Target, the intracellular domain of the magnesium transporter MgtE from Pseudomonadota: MTEVEVKKTQESLQDRLAQVVELLQRQRVVEDLTHRQEGHHHDRVENLVHRQNLVELQRKLDDLHSADVAYILEALPLEERLTVWQLVKAERDGDILLEVSDSVRETLIADMDDHELLAAAKEMDADELADLAPSCRETSSMS
Starting binder, a nanobody: DVQLQASGGGSVQAGGSLRLSCVASQNISTITNLGWYRQVPGSQRERVALILRALAKYAGSVEGRFTISRDNAKNSIYLQMNNLKPEDSAVYYCRAIRSGIYWGQGTQVTVSS

Folding the sequences together gives this model.
Amino acid sequence: MTEVEVKKTQESLQDRLAQVVELLQRQRVVEDLTHRQEGHHHDRVENLVHRQNLVELQRKLDDLHSADVAYILEALPLEERLTVWQLVKAERDGDILLEVSDSVRETLIADMDDHELLAAAKEMDADELADLAPSCRETSSMS
Amino acid sequence: DVQLQASGGGSVQAGGSLRLSCVASQNISTITNLGWYRQVPGSQRERVALILRALAKYAGSVEGRFTISRDNAKNSIYLQMNNLKPEDSAVYYCRAIRSGIYWGQGTQVTVSS
Repeated sequence: MTEVEVKKTQESLQDRLAQVVELLQRQRVVEDLTHRQEGHHHDRVENLVHRQNLVELQRKLDDLHSADVAYILEALPLEERLTVWQLVKAERDGDILLEVSDSVRETLIADMDDHELLAAAKEMDADELADLAPSCRETSSMS
Repeated sequence: DVQLQASGGGSVQAGGSLRLSCVASQNISTITNLGWYRQVPGSQRERVALILRALAKYAGSVEGRFTISRDNAKNSIYLQMNNLKPEDSAVYYCRAIRSGIYWGQGTQVTVSS
């Protein structure tokens, strides 16, 4: 990959990361504005806006390649990372887990139950499973 | 750092209801990732319910029977459990995510057939 092609890829991923961060931050701004107002109707509007923002975020994640999702997960702090992780479709978990660093993988695996881990492992060959096994053991001992 | 205290567990017959409570030591109004997990001895903790900002998500085995909610004024998270089944028996833990993952000490739920 040439230097120009690498820069294009990084800039596009940075733009996608910025969009994800914006959708997460947009929810916080809406919450702040609606908390200053009283009334049951304001609570319903706030919930609808927050729900639509999360649906939009899910759609953007669905359209991203697993490596792009992994890049976003690497760049996010823990709270946002695990929020995004829970919005990603479960059938993509195995592909994404293979793309992330060991430290990020440990945080994602710690947030998965046994059914999700088994499903992800079924999509992997023996070499891929061997590469992930240390992360799984370390994560389960850290909680 | 967030300290969490779970309560509301107990023994109940199948088909019964329980309401779990989790009180935080600090203001939770800014925490957007809250949940309830459960664990049977010898197994890993499994996710039961999550609040992700304004979205509630549930494990398939409890959807329609359990409801997660929060009350920011009381610094509390709740899990309303209806139509309980023996397979729901476990220790239930509340969880909050900020700079780290914070767990409550757990509360035992036992459902008799």

Residues are counted straight along each chain as shown, not by an antibody numbering scheme. Every structure and every outcome below came from a structure prediction model, and none has been tested at the bench.

The site was a mostly helical surface with a greasy patch, Leu78 and Leu82, set among acidic residues. In the starting pose the binder's CDR3 residue Ile97 sat on that patch, while Arg95 formed a salt bridge with the target's Asp111. From the framework, Arg47 paired with Glu116 and hydrogen-bonded to the backbone of Asp111. CDR1 reached Glu79 through Thr32, by both backbone and side chain. In CDR2, Leu50 and Leu52 lay against Gln86, and the Lys57 side chain hydrogen-bonded to that residue's backbone. Each variant below was built on the current lead, which at first was this starting design.

The first variant was p.Thr30Gly + p.Ile97Val. Thr30, in CDR1, only grazed the target's Glu79; Ile97, in CDR3, rested on Leu78 and Leu82. The pair was predicted to be beneficial and became the current lead. Gly30 still touched Glu79 lightly, Val97 kept both leucines and added Glu79, and the binder's Arg98 gained a salt bridge with Glu79. That new charge pair may have helped, but the two swaps were not separated.

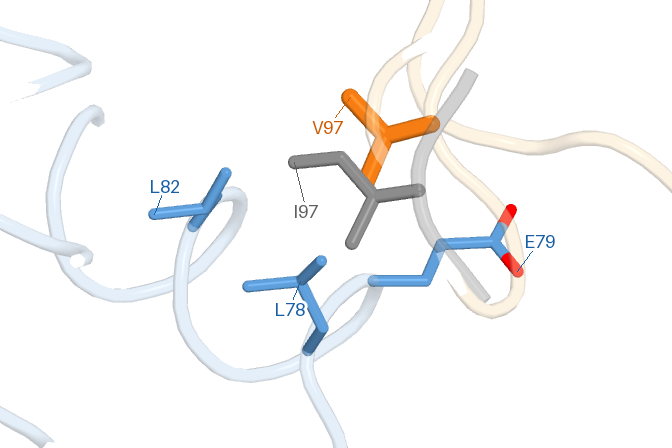
Close-up of p.Ile97Val, with the old side chain in gray, the new one in orange and the target's Leu78, Glu79 and Leu82 in blue. Throughout, dashed lines are the polar contacts of just the one model drawn; the text counts only contacts that most of the models share.

Next came p.Ile31Lys + p.Asn33Gln, both in CDR1. Ile31 had brushed Glu79, and Asn33 had light contact with Glu79, Leu82 and Thr83. The variant scored far below the current lead, which was kept. The model found no trustworthy placement for it, so there were no new contacts to read. Both new side chains are longer, and may have been hard to fit in this close-set stretch.

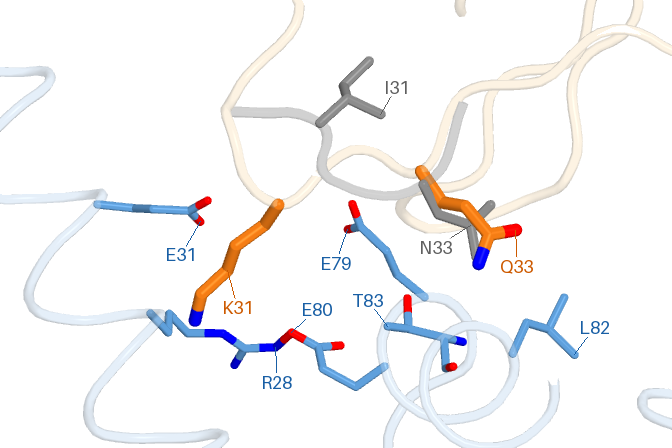
Close-up of p.Ile31Lys + p.Asn33Gln, laid onto the earlier design's pose, with the target's Arg28, Glu31, Glu79, Glu80, Leu82 and Thr83.

The variant p.Lys57Leu + p.Ile101Met changed CDR2 and CDR3 together. Lys57 held the backbone of the target's Gln86 by a hydrogen bond, and Ile101 sat against Leu82. The result was inferior by the score, a plain loss, and the lead stood. Leu57 had no lasting contact, Met101 moved to Ala110 and Asp111, and the binder's Arg53 lost a salt bridge with Glu80. Leucine's side chain cannot hydrogen-bond, which probably cost something, though the methionine's share is unknown.

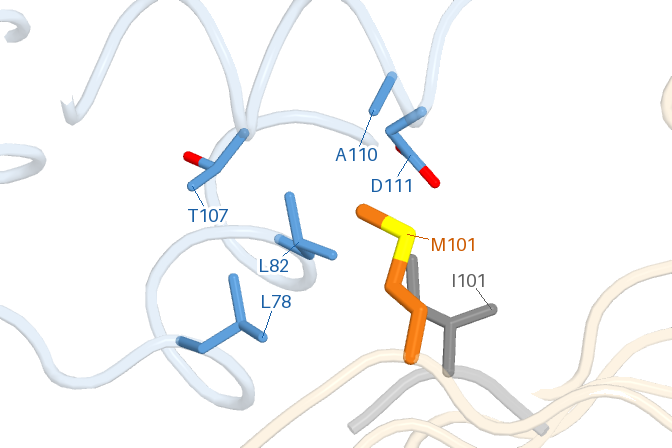
Close-up of p.Ile101Met, with the target's Leu78, Leu82, Thr107, Ala110 and Asp111.

With p.Gly30Arg + p.Val97His, a large charged residue went in at CDR1, where Gly30 lightly touched Glu79, and a polar ring replaced Val97, which lay on Leu78, Glu79 and Leu82. This was predicted to be strongly deleterious, and the lead did not change. No reliable pose emerged. Histidine is more polar than valine and may have suited the two leucines poorly; the arginine could equally have been at fault.

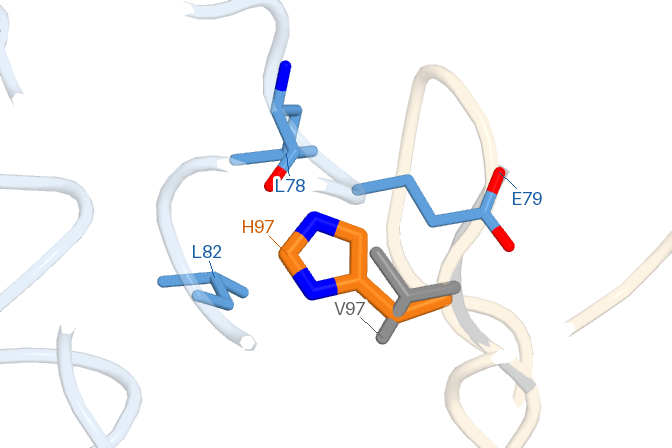
Close-up of p.Val97His, laid onto the earlier design's pose, with the target's Leu78, Glu79 and Leu82.

The variant p.Thr32Tyr + p.Val97Ile enlarged a side chain in each of two loops. Thr32 hydrogen-bonded to Glu79 through both backbone and side chain, and Val97 covered Leu78, Glu79 and Leu82. The model predicted much weaker binding, and the lead was retained. The complex could not be placed with confidence. Tyrosine's bulk may have crowded CDR1, but the isoleucine changed alongside it, so this remains a guess.

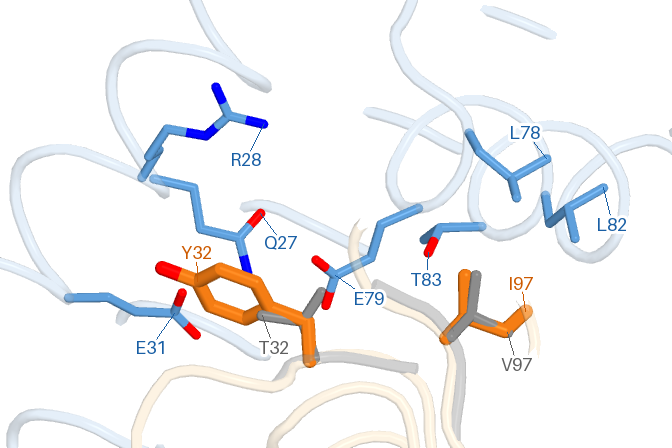
Close-up of p.Thr32Tyr + p.Val97Ile, laid onto the earlier design's pose, with the target's Gln27, Arg28, Glu31, Leu78, Glu79, Leu82 and Thr83.

In p.Ala54Trp + p.Ile101Asn, the CDR2 residue Ala54 had been touching the target's His50, and the CDR3 residue Ile101 had been on Leu82. A large predicted loss followed, so the lead carried on. With the pose uncertain, no replacement contacts could be trusted. Tryptophan is far larger than alanine, and asparagine lacks isoleucine's greasy surface; either could have hurt.

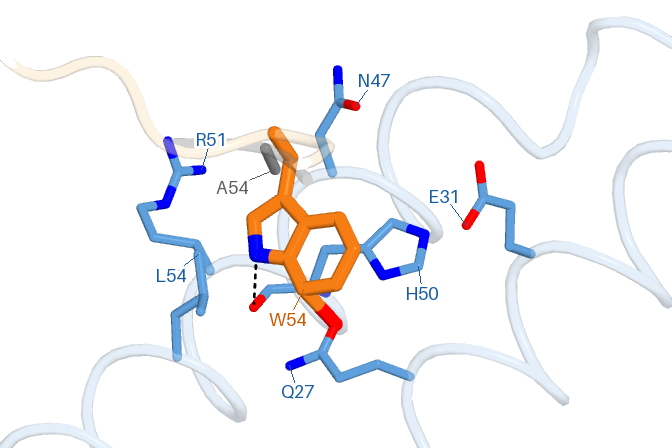
Close-up of p.Ala54Trp, with the target's Gln27, Glu31, Asn47, His50, Arg51 and Leu54.

A single swap, p.Leu52Trp, came next. This CDR2 leucine lay against the target's Thr83 and Gln86. The variant was far inferior by the score and was dropped. Here the loss belongs to one residue: its binding mode could no longer be predicted reliably. Tryptophan was probably too bulky for the space leucine had filled.

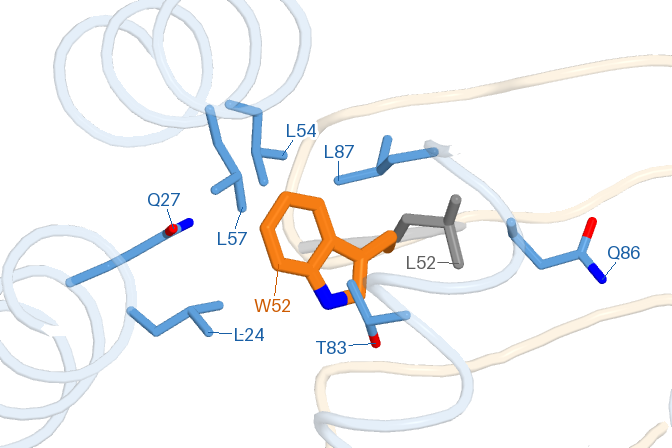
Close-up of p.Leu52Trp, laid onto the earlier design's pose, with the target's Leu24, Gln27, Leu54, Leu57, Thr83, Gln86 and Leu87.

The variant p.Leu55Gly + p.Val97Ser trimmed two greasy side chains. Leu55, in CDR2, skimmed Leu54 and Leu87, while Val97 in CDR3 covered Leu78, Glu79 and Leu82. Predicted binding weakened greatly, and the lead held. Nothing dependable could be said of the new contacts. Both swaps removed nonpolar surface facing leucines, a likely cost, though not one that can be divided between them.

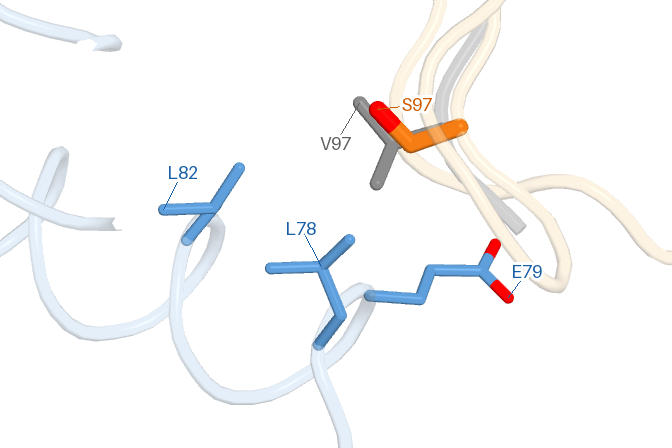
Close-up of p.Val97Ser, laid onto the earlier design's pose, with the target's Leu78, Glu79 and Leu82.

Position 57 was then changed alone, as p.Lys57His. The lysine side chain had hydrogen-bonded to the backbone of Gln86. The swap was predicted to be severely deleterious, leaving the lead in place, and the predicted pose was not reliable. Histidine can hydrogen-bond too, but it is shorter than lysine and may not have reached.

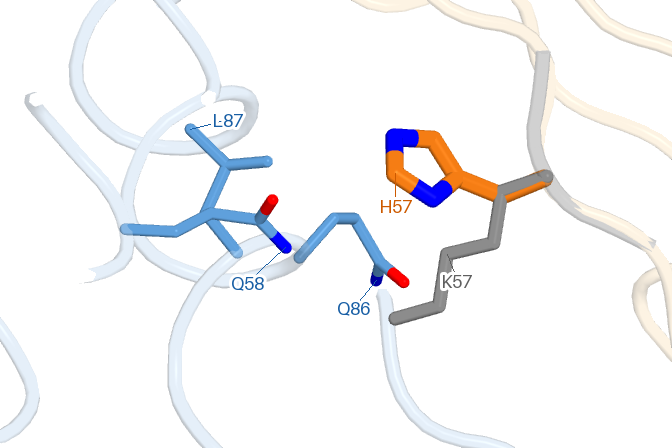
Close-up of p.Lys57His, laid onto the earlier design's pose, with the target's Gln58, Gln86 and Leu87.

Another single swap followed in CDR2: p.Arg53Pro. Arg53 lay along the target's Gln27 and made salt bridges with Glu31 and Glu80, but it also sat near the like-charged Arg28. The variant was superior by the score and became the current lead. Pro53 kept Gln27 and gave up both salt bridges. Elsewhere, the backbone of Gly30 now hydrogen-bonded to Arg28, and Thr32 met Arg28 and hydrogen-bonded to Thr83, while the binder's Gln44 lost Asp114. Relief from the repulsion at Arg28 may explain why losing two salt bridges was tolerated.

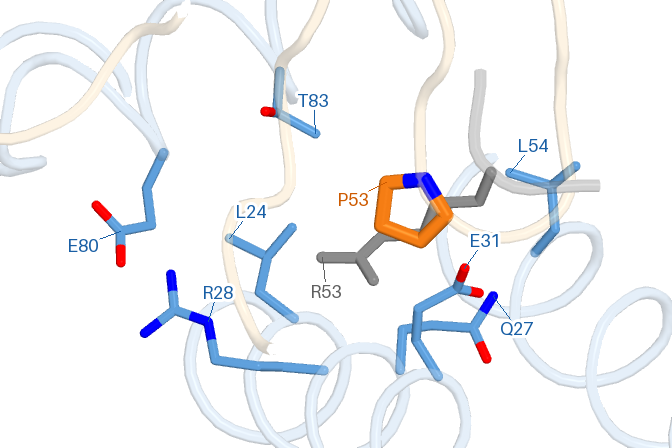
Close-up of p.Arg53Pro, with the target's Leu24, Gln27, Arg28, Glu31, Leu54, Glu80 and Thr83.

The variant p.Gly30Lys + p.Leu50Arg added two positive charges. Gly30's backbone was hydrogen-bonded to Arg28 and Asp32, and Leu50 in CDR2 lay on Gln86. It scored far below the lead, which stayed. No settled pose was predicted. Lysine at 30 would have come close to the positive Arg28, a plausible problem, but the arginine at 50 may have mattered as much.

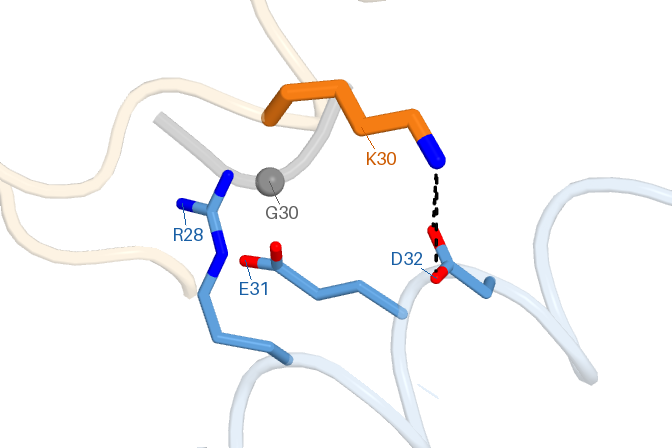
Close-up of p.Gly30Lys, with the target's Arg28, Glu31 and Asp32.

At CDR1 position 33, p.Asn33Lys was tried by itself. Asn33 made slight contact with Glu79, Leu82 and Thr83. The predicted loss was large, and the lead was unchanged. Confidence in the pose collapsed. Charge alone might have suited Glu79, so lysine's extra length, or its charge beside Leu82, is the likelier trouble.

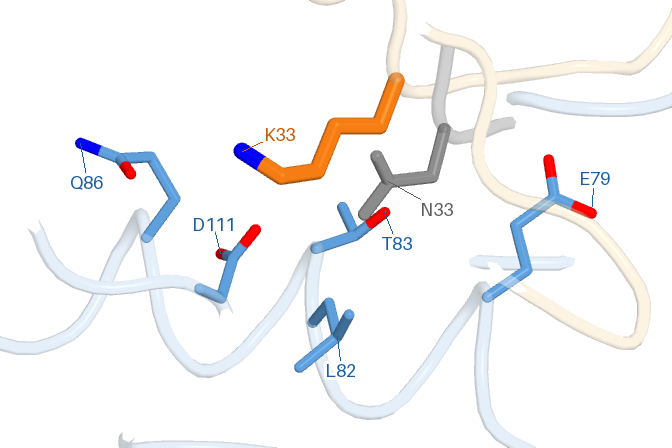
Close-up of p.Asn33Lys, with the target's Glu79, Leu82, Thr83, Gln86 and Asp111.

The variant p.Gly30Ala + p.Val97Ala made two small changes. Gly30 offered its backbone to Arg28 and Asp32; Val97 covered Leu78, Glu79 and Leu82. Even so, predicted binding was much weaker, and the lead remained. The model gave no usable pose. Alanine at 97 offers less greasy surface to the leucines, which may have contributed, but the contacts do not settle which swap did the damage.

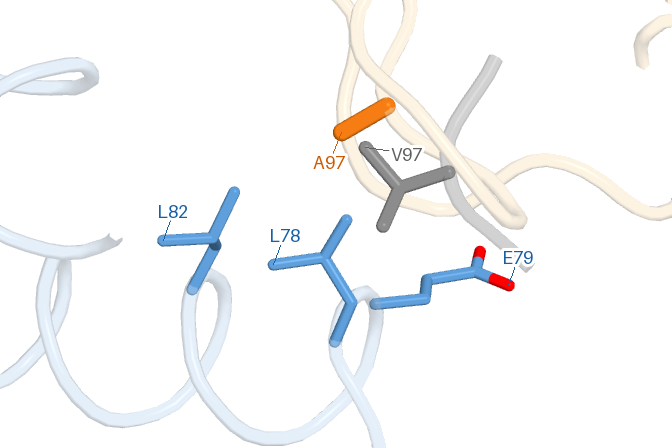
Close-up of p.Val97Ala, with the target's Leu78, Glu79 and Leu82.

Then came p.Ser29Asn, in CDR1, where the serine had a glancing contact with Asp32. The swap was predicted to be neutral, and the lead was not replaced. Asn29 touched Asp32 and Arg36 just as lightly. Thr32 lost its contact with Arg28, and Arg47 lost a salt bridge with Asp113. One small polar residue had replaced another at the edge of the site, which fits the small effect.

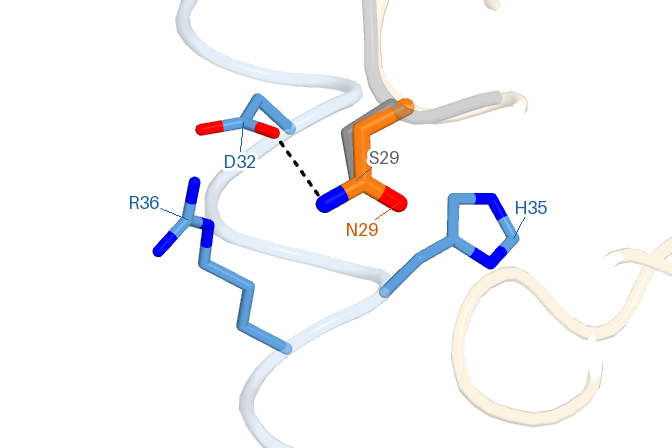
Close-up of p.Ser29Asn, with the target's Asp32, His35 and Arg36.

The variant p.Thr32Ile + p.Leu52Pro altered CDR1 and CDR2 together. Thr32 touched Arg28, hydrogen-bonded to Glu79 by backbone and side chain, and reached Thr83; Leu52 lay on Gln86. The pair scored above the lead and replaced it. The whole pose shifted. Ile32 kept its backbone bond to Glu79 and lay over Arg28, Glu79 and Thr83, while Pro52 met Leu54 and Thr83. Asn33 gained hydrogen bonds to Thr83 and Gln86, and Arg19 a salt bridge with Glu38. In exchange, Arg47 lost Gln86 and Asp113, and Pro53 lost Gln27. More nonpolar contact and the new polar bonds may both have helped; the swaps cannot be told apart.

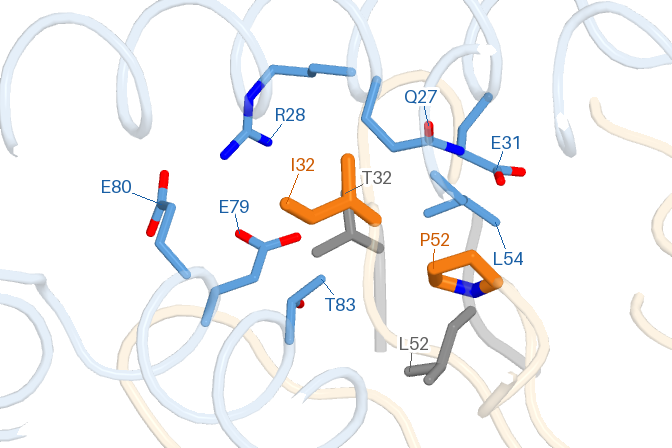
Close-up of p.Thr32Ile + p.Leu52Pro, with the target's Gln27, Arg28, Glu31, Leu54, Glu79, Glu80 and Thr83.

On that design, p.Ile32Leu + p.Ala56Val was tried. Ile32 had the contacts just described, and Ala56 in CDR2 touched Lys89. The score barely moved, and the lead was kept. Leu32 held every contact of Ile32 and added Gln27; Val56 lost Lys89, and Arg19 lost Glu38. Leucine and isoleucine are alike in size and greasiness, which probably explains the near tie.

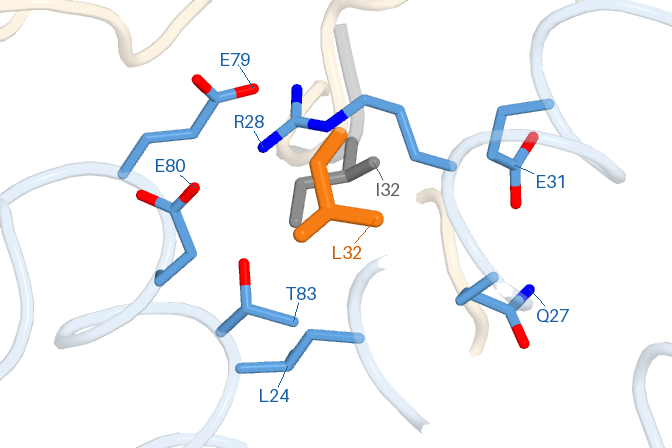
Close-up of p.Ile32Leu, with the target's Leu24, Gln27, Arg28, Glu31, Glu79, Glu80 and Thr83.

Last came p.Ala54Pro + p.Arg95Gly. Ala54 lay on Gln86, and Arg95 in CDR3 formed a salt bridge with Asp111. The variant was predicted to be strongly deleterious, and the lead stood. Its pose could not be trusted. Glycine cannot replace arginine's charge opposite Asp111, a likely loss, though the proline may have added to it.

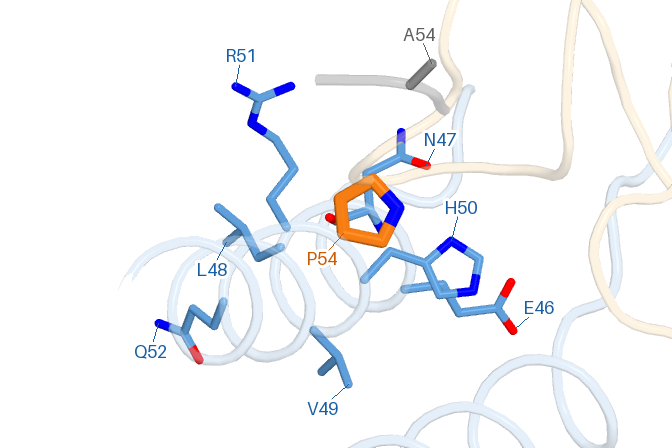
Close-up of p.Ala54Pro, laid onto the earlier design's pose, with the target's Glu46, Asn47, Leu48, Val49, His50, Arg51 and Gln52.

The best design overall therefore carried p.Thr30Gly + p.Thr32Ile + p.Leu52Pro + p.Arg53Pro + p.Ile97Val, and it scored far above the starting nanobody: DVQLQASGGGSVQAGGSLRLSCVASQNISGIINLGWYRQVPGSQRERVALIPPALAKYAGSVEGRFTISRDNAKNSIYLQMNNLKPEDSAVYYCRAVRSGIYWGQGTQVTVSS

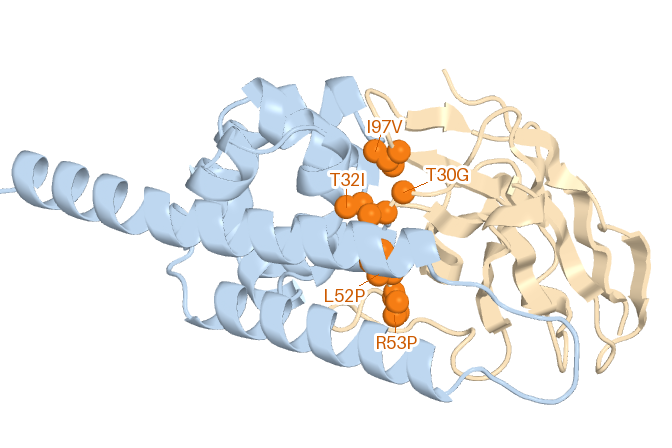
The whole final complex, with the target in pale blue, the binder in pale orange and the side chains that differ from the start as orange spheres.

What, then, did the predictions favor against this target? At 97, they favored a compact greasy residue, valine, over Leu78 and Leu82; histidine, serine and alanine all sat in failed variants, though always with a second swap. At 32, isoleucine or leucine served about equally well, with the backbone bond to Glu79 kept. Position 33 favored asparagine, and lysine there failed alone. At 57, lysine looked important: histidine failed alone, and in the final pose lysine also formed a salt bridge with Asp93. At 52, tryptophan was clearly disfavored, while proline did well alongside Ile32. At 53, proline alone beat arginine, a warning against placing positive charge near Arg28.

Arginines suited the acidic parts of the site: Arg95 and Arg47 at Asp111, Arg47 also at Glu116, Arg98 at Glu79, and Arg70 at Glu31. Of these only Arg95 was changed, and never alone, so their value is inferred from the contacts. Glycine at 30 and leucine at 50 also look worth keeping, on similarly mixed evidence. The predictions favor small or greasy side chains at the centre, positive charge opposite the acids, and caution with bulk in CDR1 and CDR2.